The target is the flagellar assembly factor FliW from Eubacteriales.

Target sequence: METSQESRNIITFPEGLLGFEEIHEYLLFHEDEENVLWSLTAANDSQIPSFIVIDPFTIREDYNPSLSERDLELLGNPQPEDLCFLVIAVIRSPLSDSVVNLKAPIVINIYNQHAKQVILEDAEYPLRYRLFDGR

Starting minibinder: RETRLERSLEILSEFVELFERAKRSGDVSELVRAVRERKEPSNAQFVRLLEILFSQVYGVSPPPGALSIEEADELLEKFLGLVRYVASQ

The two are predicted to dock like this:
Amino acid sequence: METSQESRNIITFPEGLLGFEEIHEYLLFHEDEENVLWSLTAANDSQIPSFIVIDPFTIREDYNPSLSERDLELLGNPQPEDLCFLVIAVIRSPLSDSVVNLKAPIVINIYNQHAKQVILEDAEYPLRYRLFDGR
Amino acid sequence: RETRLERSLEILSEFVELFERAKRSGDVSELVRAVRERKEPSNAQFVRLLEILFSQVYGVSPPPGALSIEEADELLEKFLGLVRYVASQ
Repeated sequence: METSQESRNIITFPEGLLGFEEIHEYLLFHEDEENVLWSLTAANDSQIPSFIVIDPFTIREDYNPSLSERDLELLGNPQPEDLCFLVIAVIRSPLSDSVVNLKAPIVINIYNQHAKQVILEDAEYPLRYRLFDGR
Repeated sequence: RETRLERSLEILSEFVELFERAKRSGDVSELVRAVRERKEPSNAQFVRLLEILFSQVYGVSPPPGALSIEEADELLEKFLGLVRYVASQ
């Protein structure tokens, strides 16, 4: 019954996320245009799973995800400007243990709100990319 | 020097530690204090992010109920209630 005041976008994952393939609808939350941290939450009663997601280009400006023709077809043959890239972040304490998944970005066609988690096969991006190099 | 992203991540990392301490002790007092001292209690995105951190620390993921889910849900509801209380002041 109670609805959130923040902007809500229902994102459809026809194939689901890795490990959660049966869940096809997620809510993407942000509060303003300057948001650097987003949340992606299953649109179900339990709200499980939920993820913190961030723009990978803010972490690694030379990030160059390449989508296959099949990926683009599944996304509805978007124009490049229609794509939004997000990566799942796992925040740890201490912060230096925190990682993001650069190998499997979430790619959203903002025009039709369809998305796919794409595994980047031809690049050596890590599944666990450390946000800081302090060890 | 410090980016907006780095600042936000530092705050979240501090709350990960607070959730882990609360889980070990069963005492949410330190967590409640930290939430109340934050100047943006009405930020719905902050609440959402804390809910995600709670789930991460308690390991609530499919299949649900693998651990003491009732205790984790109870803590989350108490946390949400406390966040809403702070936001209403």

All structures and outcomes here come from computational prediction, not measurement.

Problem: In binder helix 3, R48 rests against target F29 and Q56 hydrogen-bonds to the backbone of target I91. What is the expected affinity change for R48F/Q56Y?

Solution: A large decrease, with no reliable placement of the binder. Aromatic rings may fit poorly where flexible polar side chains sat, though either edit could be responsible. The starting sequence remains the working design.

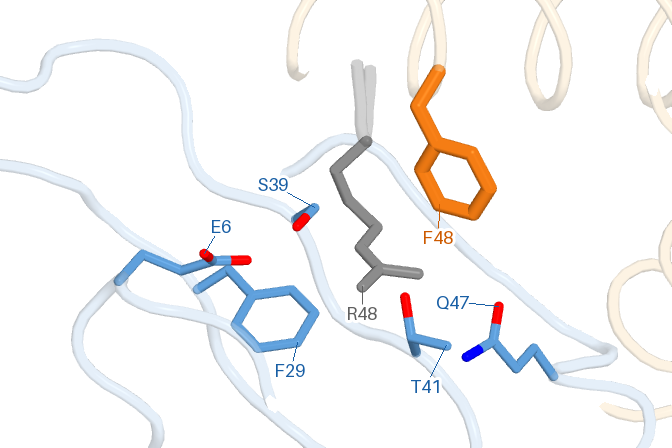
R48F laid onto the earlier pose, with the old side chain gray, the new one orange and target residues, including F29 and S39, blue. These views use one predicted model apiece and draw its polar contacts as dashes; the description keeps to bonds found in a majority of the models.

Problem: In helix 3, R48 touches target F29, E51 has no steady partner, and binder I52 lies against target S50, F51 and I52. Quick check on R48F/E51Q/I52Y: predicted gain, loss, or wash?

Solution: A large loss, and the complex cannot be modelled with confidence. R48F is common to both failures, but tyrosine could also crowd the target strand.

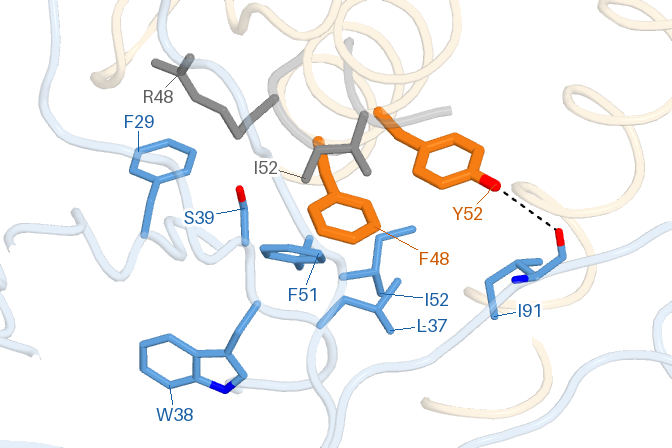
R48F and I52Y near target F29, F51 and I52.

Problem: Binder loop residue N43 hydrogen-bonds to target E31. In helix 3, Q45 touches target F29 and E31 and bonds to the L37 backbone, while Q56 bonds to target I91's backbone. Claim: N43S/Q45E/Q56R is predicted to bind better than the working design. Agree or disagree?

Solution: Disagree; it is predicted to bind far worse, with no dependable pose. One possible cause is repulsion between the new glutamate and target E31.

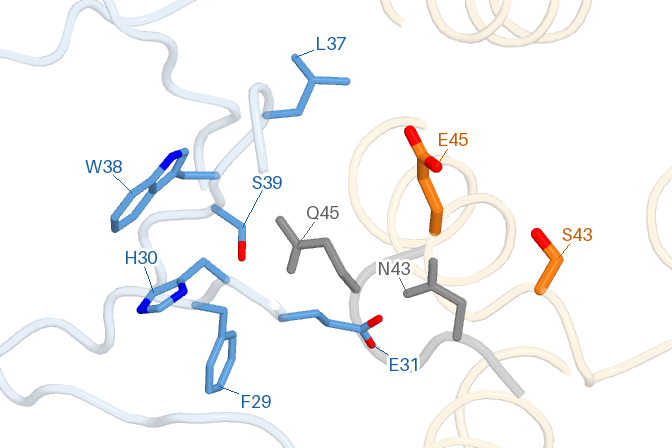
Q45E and N43S laid onto the earlier pose, near target F29, E31 and L37.

Problem: In helix 1, E10 leans on target L95 and E17 grazes target S93. A72, in helix 4, has no steady target contact. Is predicted binding better after E10S/E17D/A72P, or not?

Solution: Better, yes, and this becomes the working design. S10 and D17 only brush those same partners and P72 gains none, so the contacts do not explain the improvement.

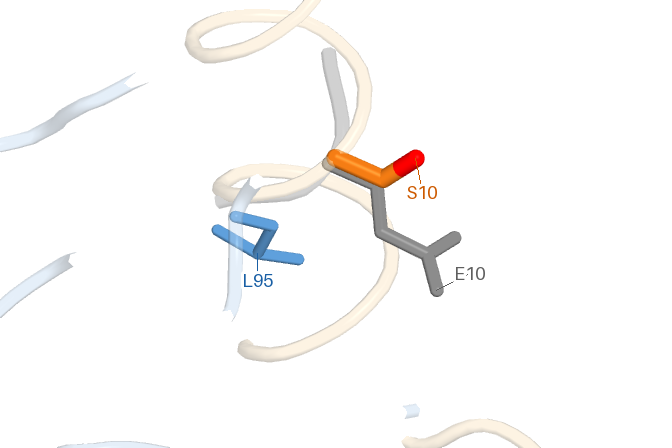
E10S beside target L95.

Problem: D17 in helix 1 grazes target S93, and R48 in helix 3 now hydrogen-bonds to target T41 and S50. Characterise the modelled binding outcome of D17P/R48W.

Solution: Severely impaired. P17 meets target S93 and W48 meets target F29, but binder Q45 loses its bond to the F29 backbone and binder L53 leaves target I52 and I91. Proline may distort helix 1, and tryptophan may displace helix 3.

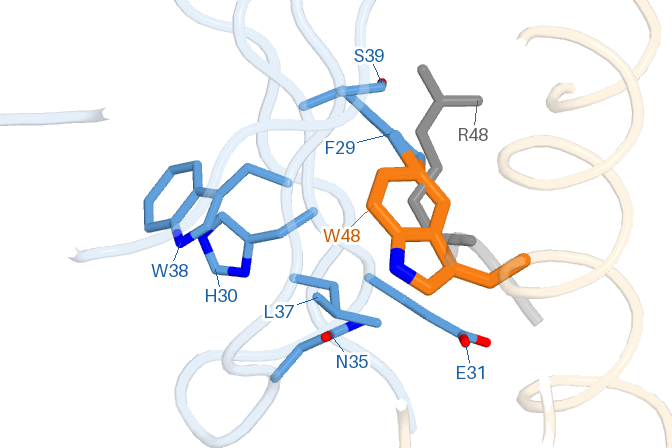
R48W near target F29 and E31, with the old binder laid onto the new pose.

Problem: In helix 1, L5 sits against target V36 and L37, and binder E6 against target F132. F46 in helix 3 has no steady partner. Suppose L5V/E6K/F46W is introduced. What happens to predicted binding?

Solution: It stays about the same, and the edits are not kept. V5 retains only target V36, K6 still meets F132, and W46 skims target N35. The tolerated reversal suggests that charge matters little at binder position 6.

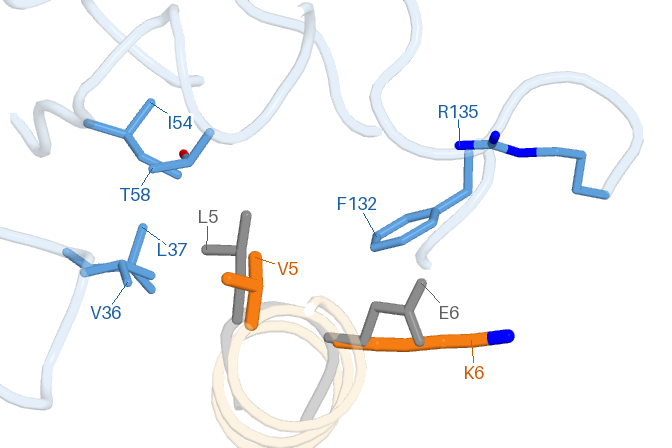
L5V and E6K near target V36, L37 and F132.

Problem: In helix 1, S10 brushes target L95, and V16 nestles against target I91, R92 and S93. What is the expected affinity change for S10E/V16T?

Solution: An increase, and both edits are carried forward. E10 regains its packing against L95, while T16 only grazes I91. Elsewhere, binder R48 gains a salt bridge to target E6, and binder Q45 and Q56 gain hydrogen bonds to target E31 and S50. These additions may outweigh the lost valine packing, but neither edit is isolated.

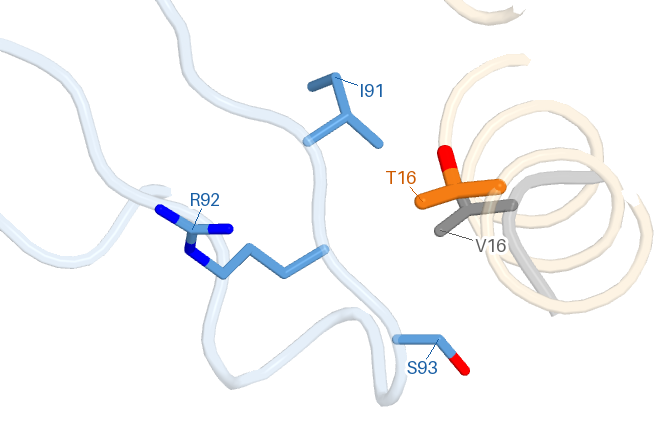
V16T beside target I91, R92 and S93.

Problem: In helix 1, L9 sits among target L37, L95, L131 and F132, and S13 hydrogen-bonds to the target backbone at R92 and L95. Q45 in helix 3 does likewise at F29 and L37. Quick check on L9I/S13T/Q45Y: predicted gain, loss, or wash?

Solution: A large loss. I9 keeps its neighbours and adds target I91, but T13 retains only the bond to R92. Y45 bonds to target H30's backbone instead, and binder R48's salt bridge disappears. The disrupted polar contacts seem the likelier cause.

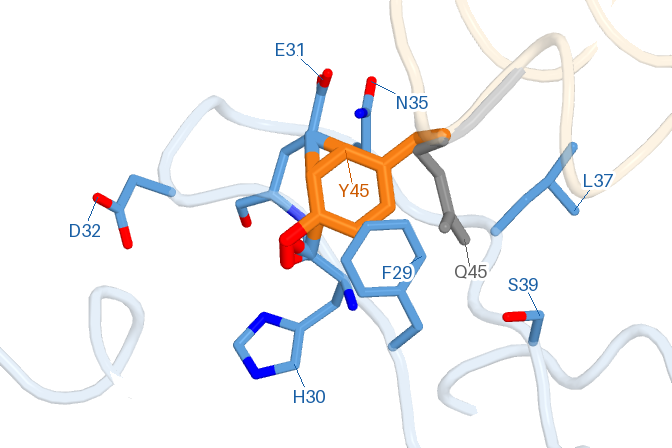
Q45Y near target F29, H30 and E31.

Problem: In helix 1, L12 lightly touches target L37 and I91, and D17 rests on target S93. L49 in helix 3 contacts target L37 and I52. Claim: L12F/D17K/L49V is a better predicted binder than the working design. Agree or disagree?

Solution: Disagree; it is predicted to be far worse. F12 presses on L37 and I91, K17 only grazes S93, and V49 keeps both partners. Binder I52 loses target S39, and Q56 its bond to target S50. Redistributing bulk around L37 may unsettle helix 3.

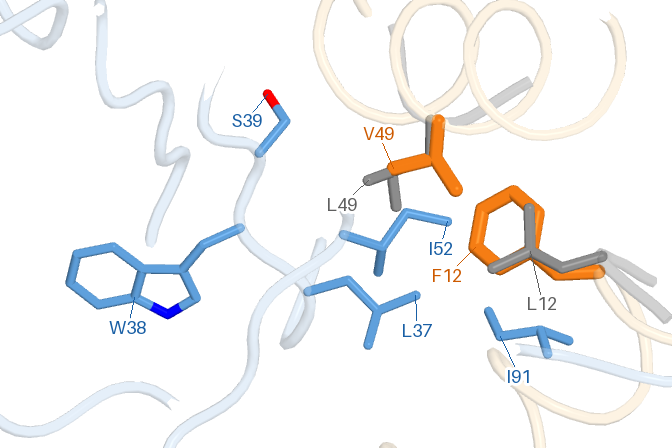
L49V and L12F near target L37, I52 and I91.

Problem: In helix 1, R4 skims target E34 and D17 contacts target S93. R48 in helix 3 forms a salt bridge with target E6 and lies along target F29 and S39. Is predicted binding better after R4A/D17N/R48P, or not?

Solution: No, it is worse. N17 keeps S93, but A4 and P48 have no steady partners, and binder N43 and Q45 lose contacts around target E31. Proline removes the salt bridge and probably strains helix 3.

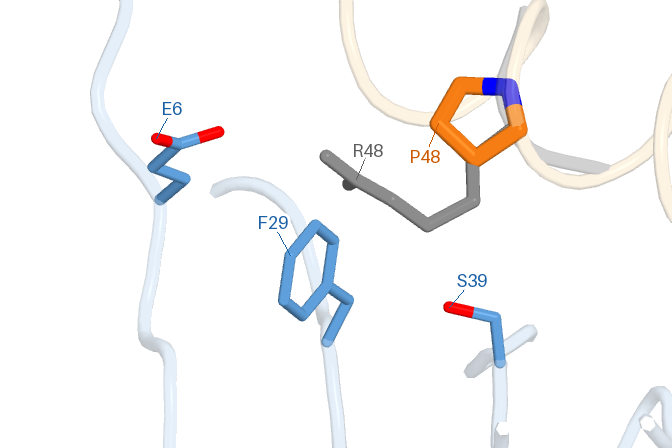
R48P near target E6, F29 and S39.

Problem: In helix 1, L9 occupies the target's L37, L95, L131 and F132 patch, and D17 meets target S93. Loop residue N43 touches target E31. Characterise the modelled binding outcome of L9H/D17E/N43G.

Solution: Greatly impaired, and the binder shifts. H9 keeps only L95 and F132, E17 skims S93, G43 loses contact, and binder S13 loses both bonds to the target backbone. Histidine is probably too polar for this hydrophobic patch.

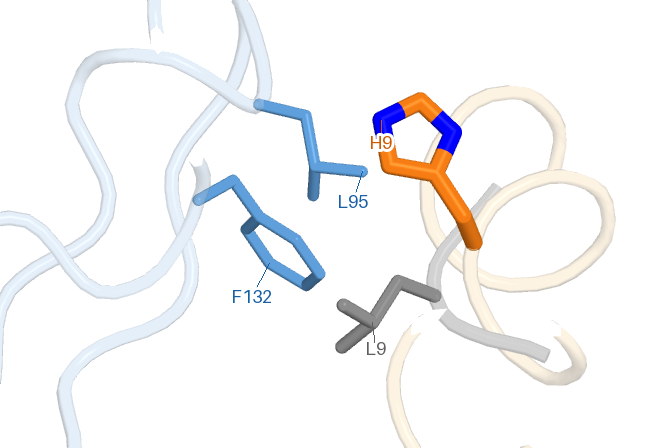
L9H near target L95 and F132, with the old binder laid onto the new pose.

Problem: S13 in helix 1 bonds to the backbone of target R92 and L95. In helix 3, A44 grazes target E31, and binder I52 covers target S39, S50, F51 and I52. If S13L/A44W/I52W is introduced, what happens to predicted binding?

Solution: It falls sharply, and the pose moves. L13 touches target I91, S93 and L95, W44 finds no steady partner, and W52 hydrogen-bonds to target T41 and S50. Leucine cannot replace serine's bonds, and W52 may be too large for the earlier fit.

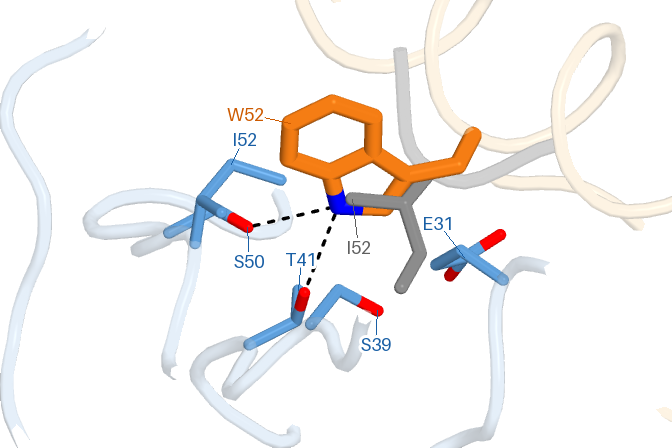
I52W near target S39, T41 and S50, with the old binder laid onto the new pose.

Problem: S13 in helix 1 holds the backbone of target R92 and L95. In helix 3, R48 pairs with target E6 and L49 contacts target L37 and I52. Claim: S13D/R48H/L49Y improves predicted binding. Agree or disagree?

Solution: Disagree; the prediction is far worse and gives no trustworthy pose. Charged aspartate cannot donate hydrogen bonds as serine does, histidine is shorter than arginine and mostly neutral, and tyrosine adds bulk. Any of these could contribute.

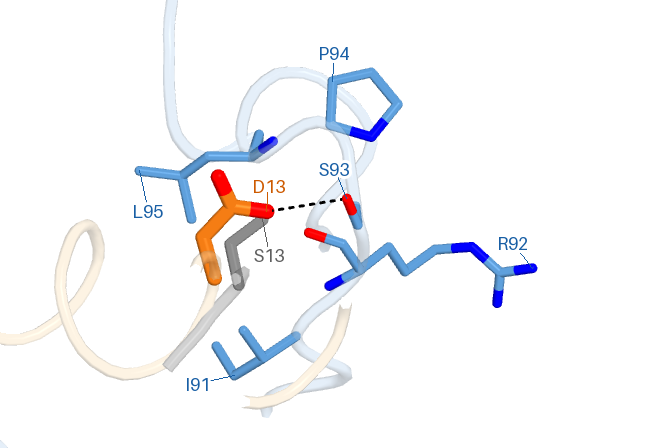
S13D near target R92, S93 and L95.

Problem: In helix 1, L9 contacts target L37, L95, L131 and F132, and E10 also meets L95. L53 in helix 3 rests on target I52 and I91. Is predicted binding better after L9Y/E10A/L53F, or not?

Solution: No, it is much worse. In a shifted pose, Y9 keeps only L95 and F132, A10 loses contact, and F53 meets I91 and L95. Binder L5 leaves target V36 and L37. The larger rings may disturb a surface that leucines fit well.

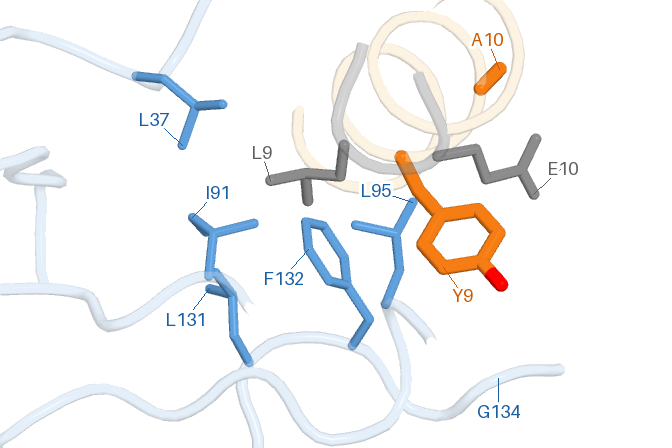
L9Y and E10A near target L37, L95 and F132.

Problem: In a binder loop, S61 hydrogen-bonds to the backbone of target S46, while S68 has no steady partner. Characterise the modelled binding outcome of S61P/S68T.

Solution: Impaired. P61 merely brushes target I48, T68 gains no partner, and binder N43 loses target E31. The missing hydrogen bond or a stiffer loop could account for the decline.

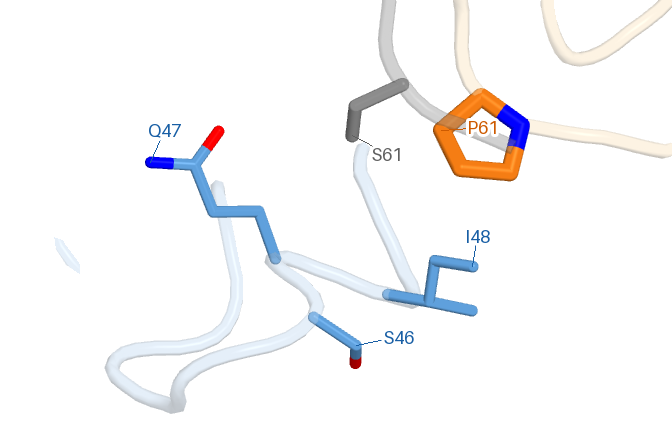
S61P near target S46, Q47 and I48.

Problem: L5 in helix 1 contacts target V36 and L37, L53 in helix 3 contacts target I52 and I91, and loop residue V60 grazes target I48. Suppose L5E/L53H/V60A is introduced. What happens to predicted binding?

Solution: It drops steeply, and the binder's placement becomes uncertain. Putting charged or polar groups against two hydrophobic patches is probably costly, because they must give up water with little in return.

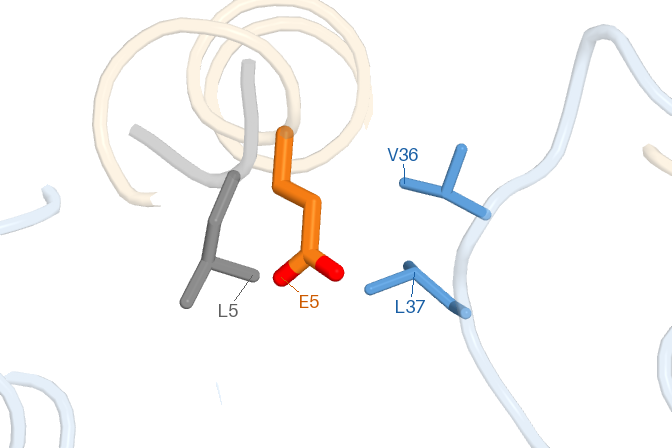
L5E beside target V36 and L37.

Problem: In helix 1, L9 fills the patch around target L37 and L95, and L12 skims target L37 and I91. Q45 in helix 3 bonds to the target backbone at F29 and L37. What is the expected affinity change for L9V/L12R/Q45F?

Solution: A large decrease, without a convincing bound pose. Valine may underfill the patch, arginine brings charge near hydrophobic residues, and phenylalanine cannot make glutamine's side-chain bonds. Their effects cannot be separated here.

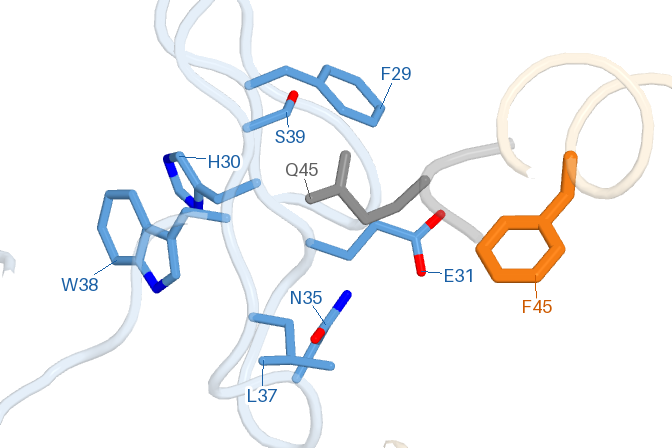
Q45F laid onto the earlier pose, near target F29, E31 and L37.

Problem: T16 in helix 1 grazes target I91, A44 in helix 3 grazes target E31, and loop residue S68 has no steady partner. Quick check on T16V/A44L/S68T: predicted gain, loss, or wash?

Solution: A gain, and all three edits enter the working design. V16 again nestles against target I91, R92 and S93, L44 reaches target E6, and T68 brushes target R8. Binder P62 and P63 engage target Q47, and L5 adds target I54. Broader packing plausibly outweighs the hydrogen bonds lost at binder Q45, Q56 and S61.

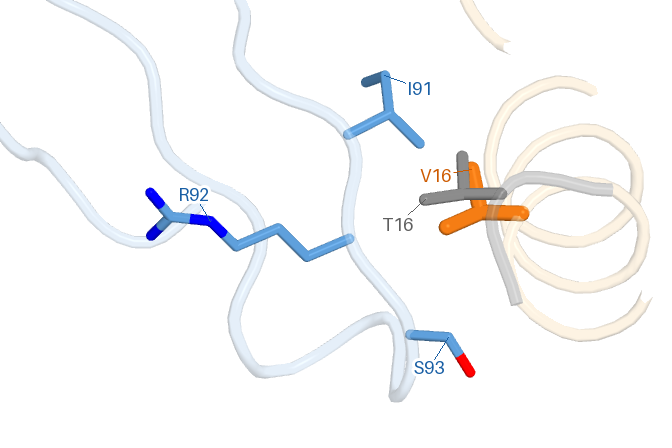
T16V beside target I91, R92 and S93.

Problem: L44 in helix 3 contacts target E6. In the binder loop, P62 rests on target Q47 and P64 skims it. Claim: L44A/P62L/P64A is predicted to bind better than the working design. Agree or disagree?

Solution: Disagree; it is about equal, so the edits are not kept. A44 and L62 retain the same partners, and A64 brushes target D45 and Q47. This suggests that none of the three replaced side chains is essential.

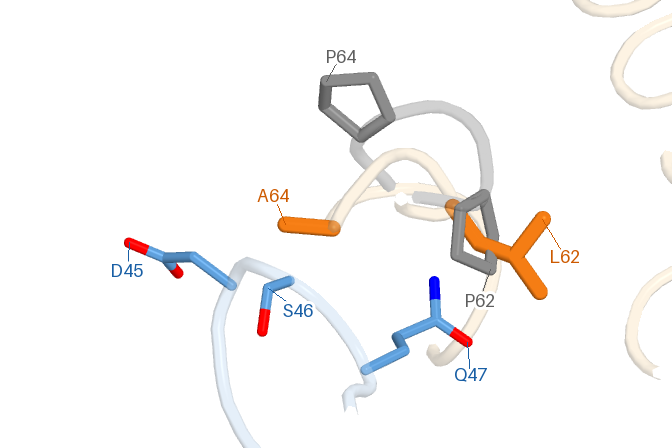
P62L and P64A near target D45, S46 and Q47.

The best design overall comes from the T16V/A44L/S68T round. It differs from the start by E17D/A44L/S68T/A72P, since positions 10 and 16 return to their original residues. It is predicted to bind far better than the start, with a confidently modelled interface, although no round isolates any one edit.

Final sequence: RETRLERSLEILSEFVDLFERAKRSGDVSELVRAVRERKEPSNLQFVRLLEILFSQVYGVSPPPGALTIEEPDELLEKFLGLVRYVASQ

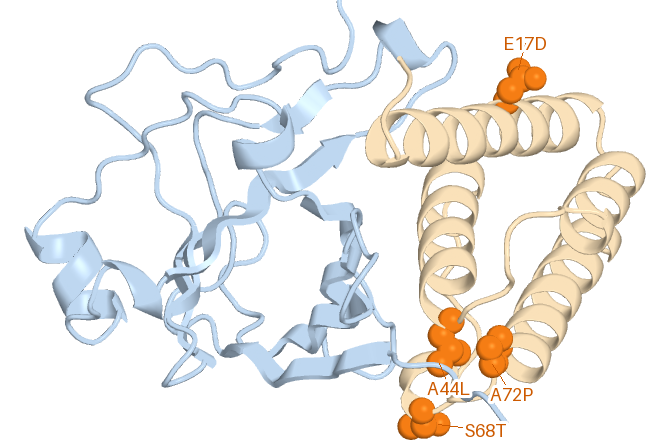
The final complex, with the target pale blue, the binder pale orange and side chains that differ from the start as orange spheres.

Against FliW, the predictions favor a hydrophobic face of medium-sized aliphatic side chains. Binder L5 and L9 in helix 1 cover target V36, L37, I54, L95 and L131. Binder L49, I52 and L53 in helix 3 cover target L37, S39, S50, I52 and I91. Binder V16 and E10 add packing along the target's I91 to L95 stretch, though improved variants also occur with threonine at 16 or serine at 10.

Around that face, the predictions favor three polar binder residues: a small serine at 13 bonding to the backbone of target R92 and L95, a glutamine at 45 bonding to the backbone of target F29 and L37, and an arginine at 48 lying on target F29 and pairing with target E6. Binder positions 6, 44, 46, 62 and 64 appear more forgiving, and position 5 accepts valine.

The predictions disfavor aromatic or polar replacements in the aliphatic face, proline at helical positions 17 and 48 or loop position 61, and replacement of binder S13, Q45 or R48. Because every round combines edits, these warnings are firmest where several different variants fare badly, as at binder positions 9, 13, 45 and 48.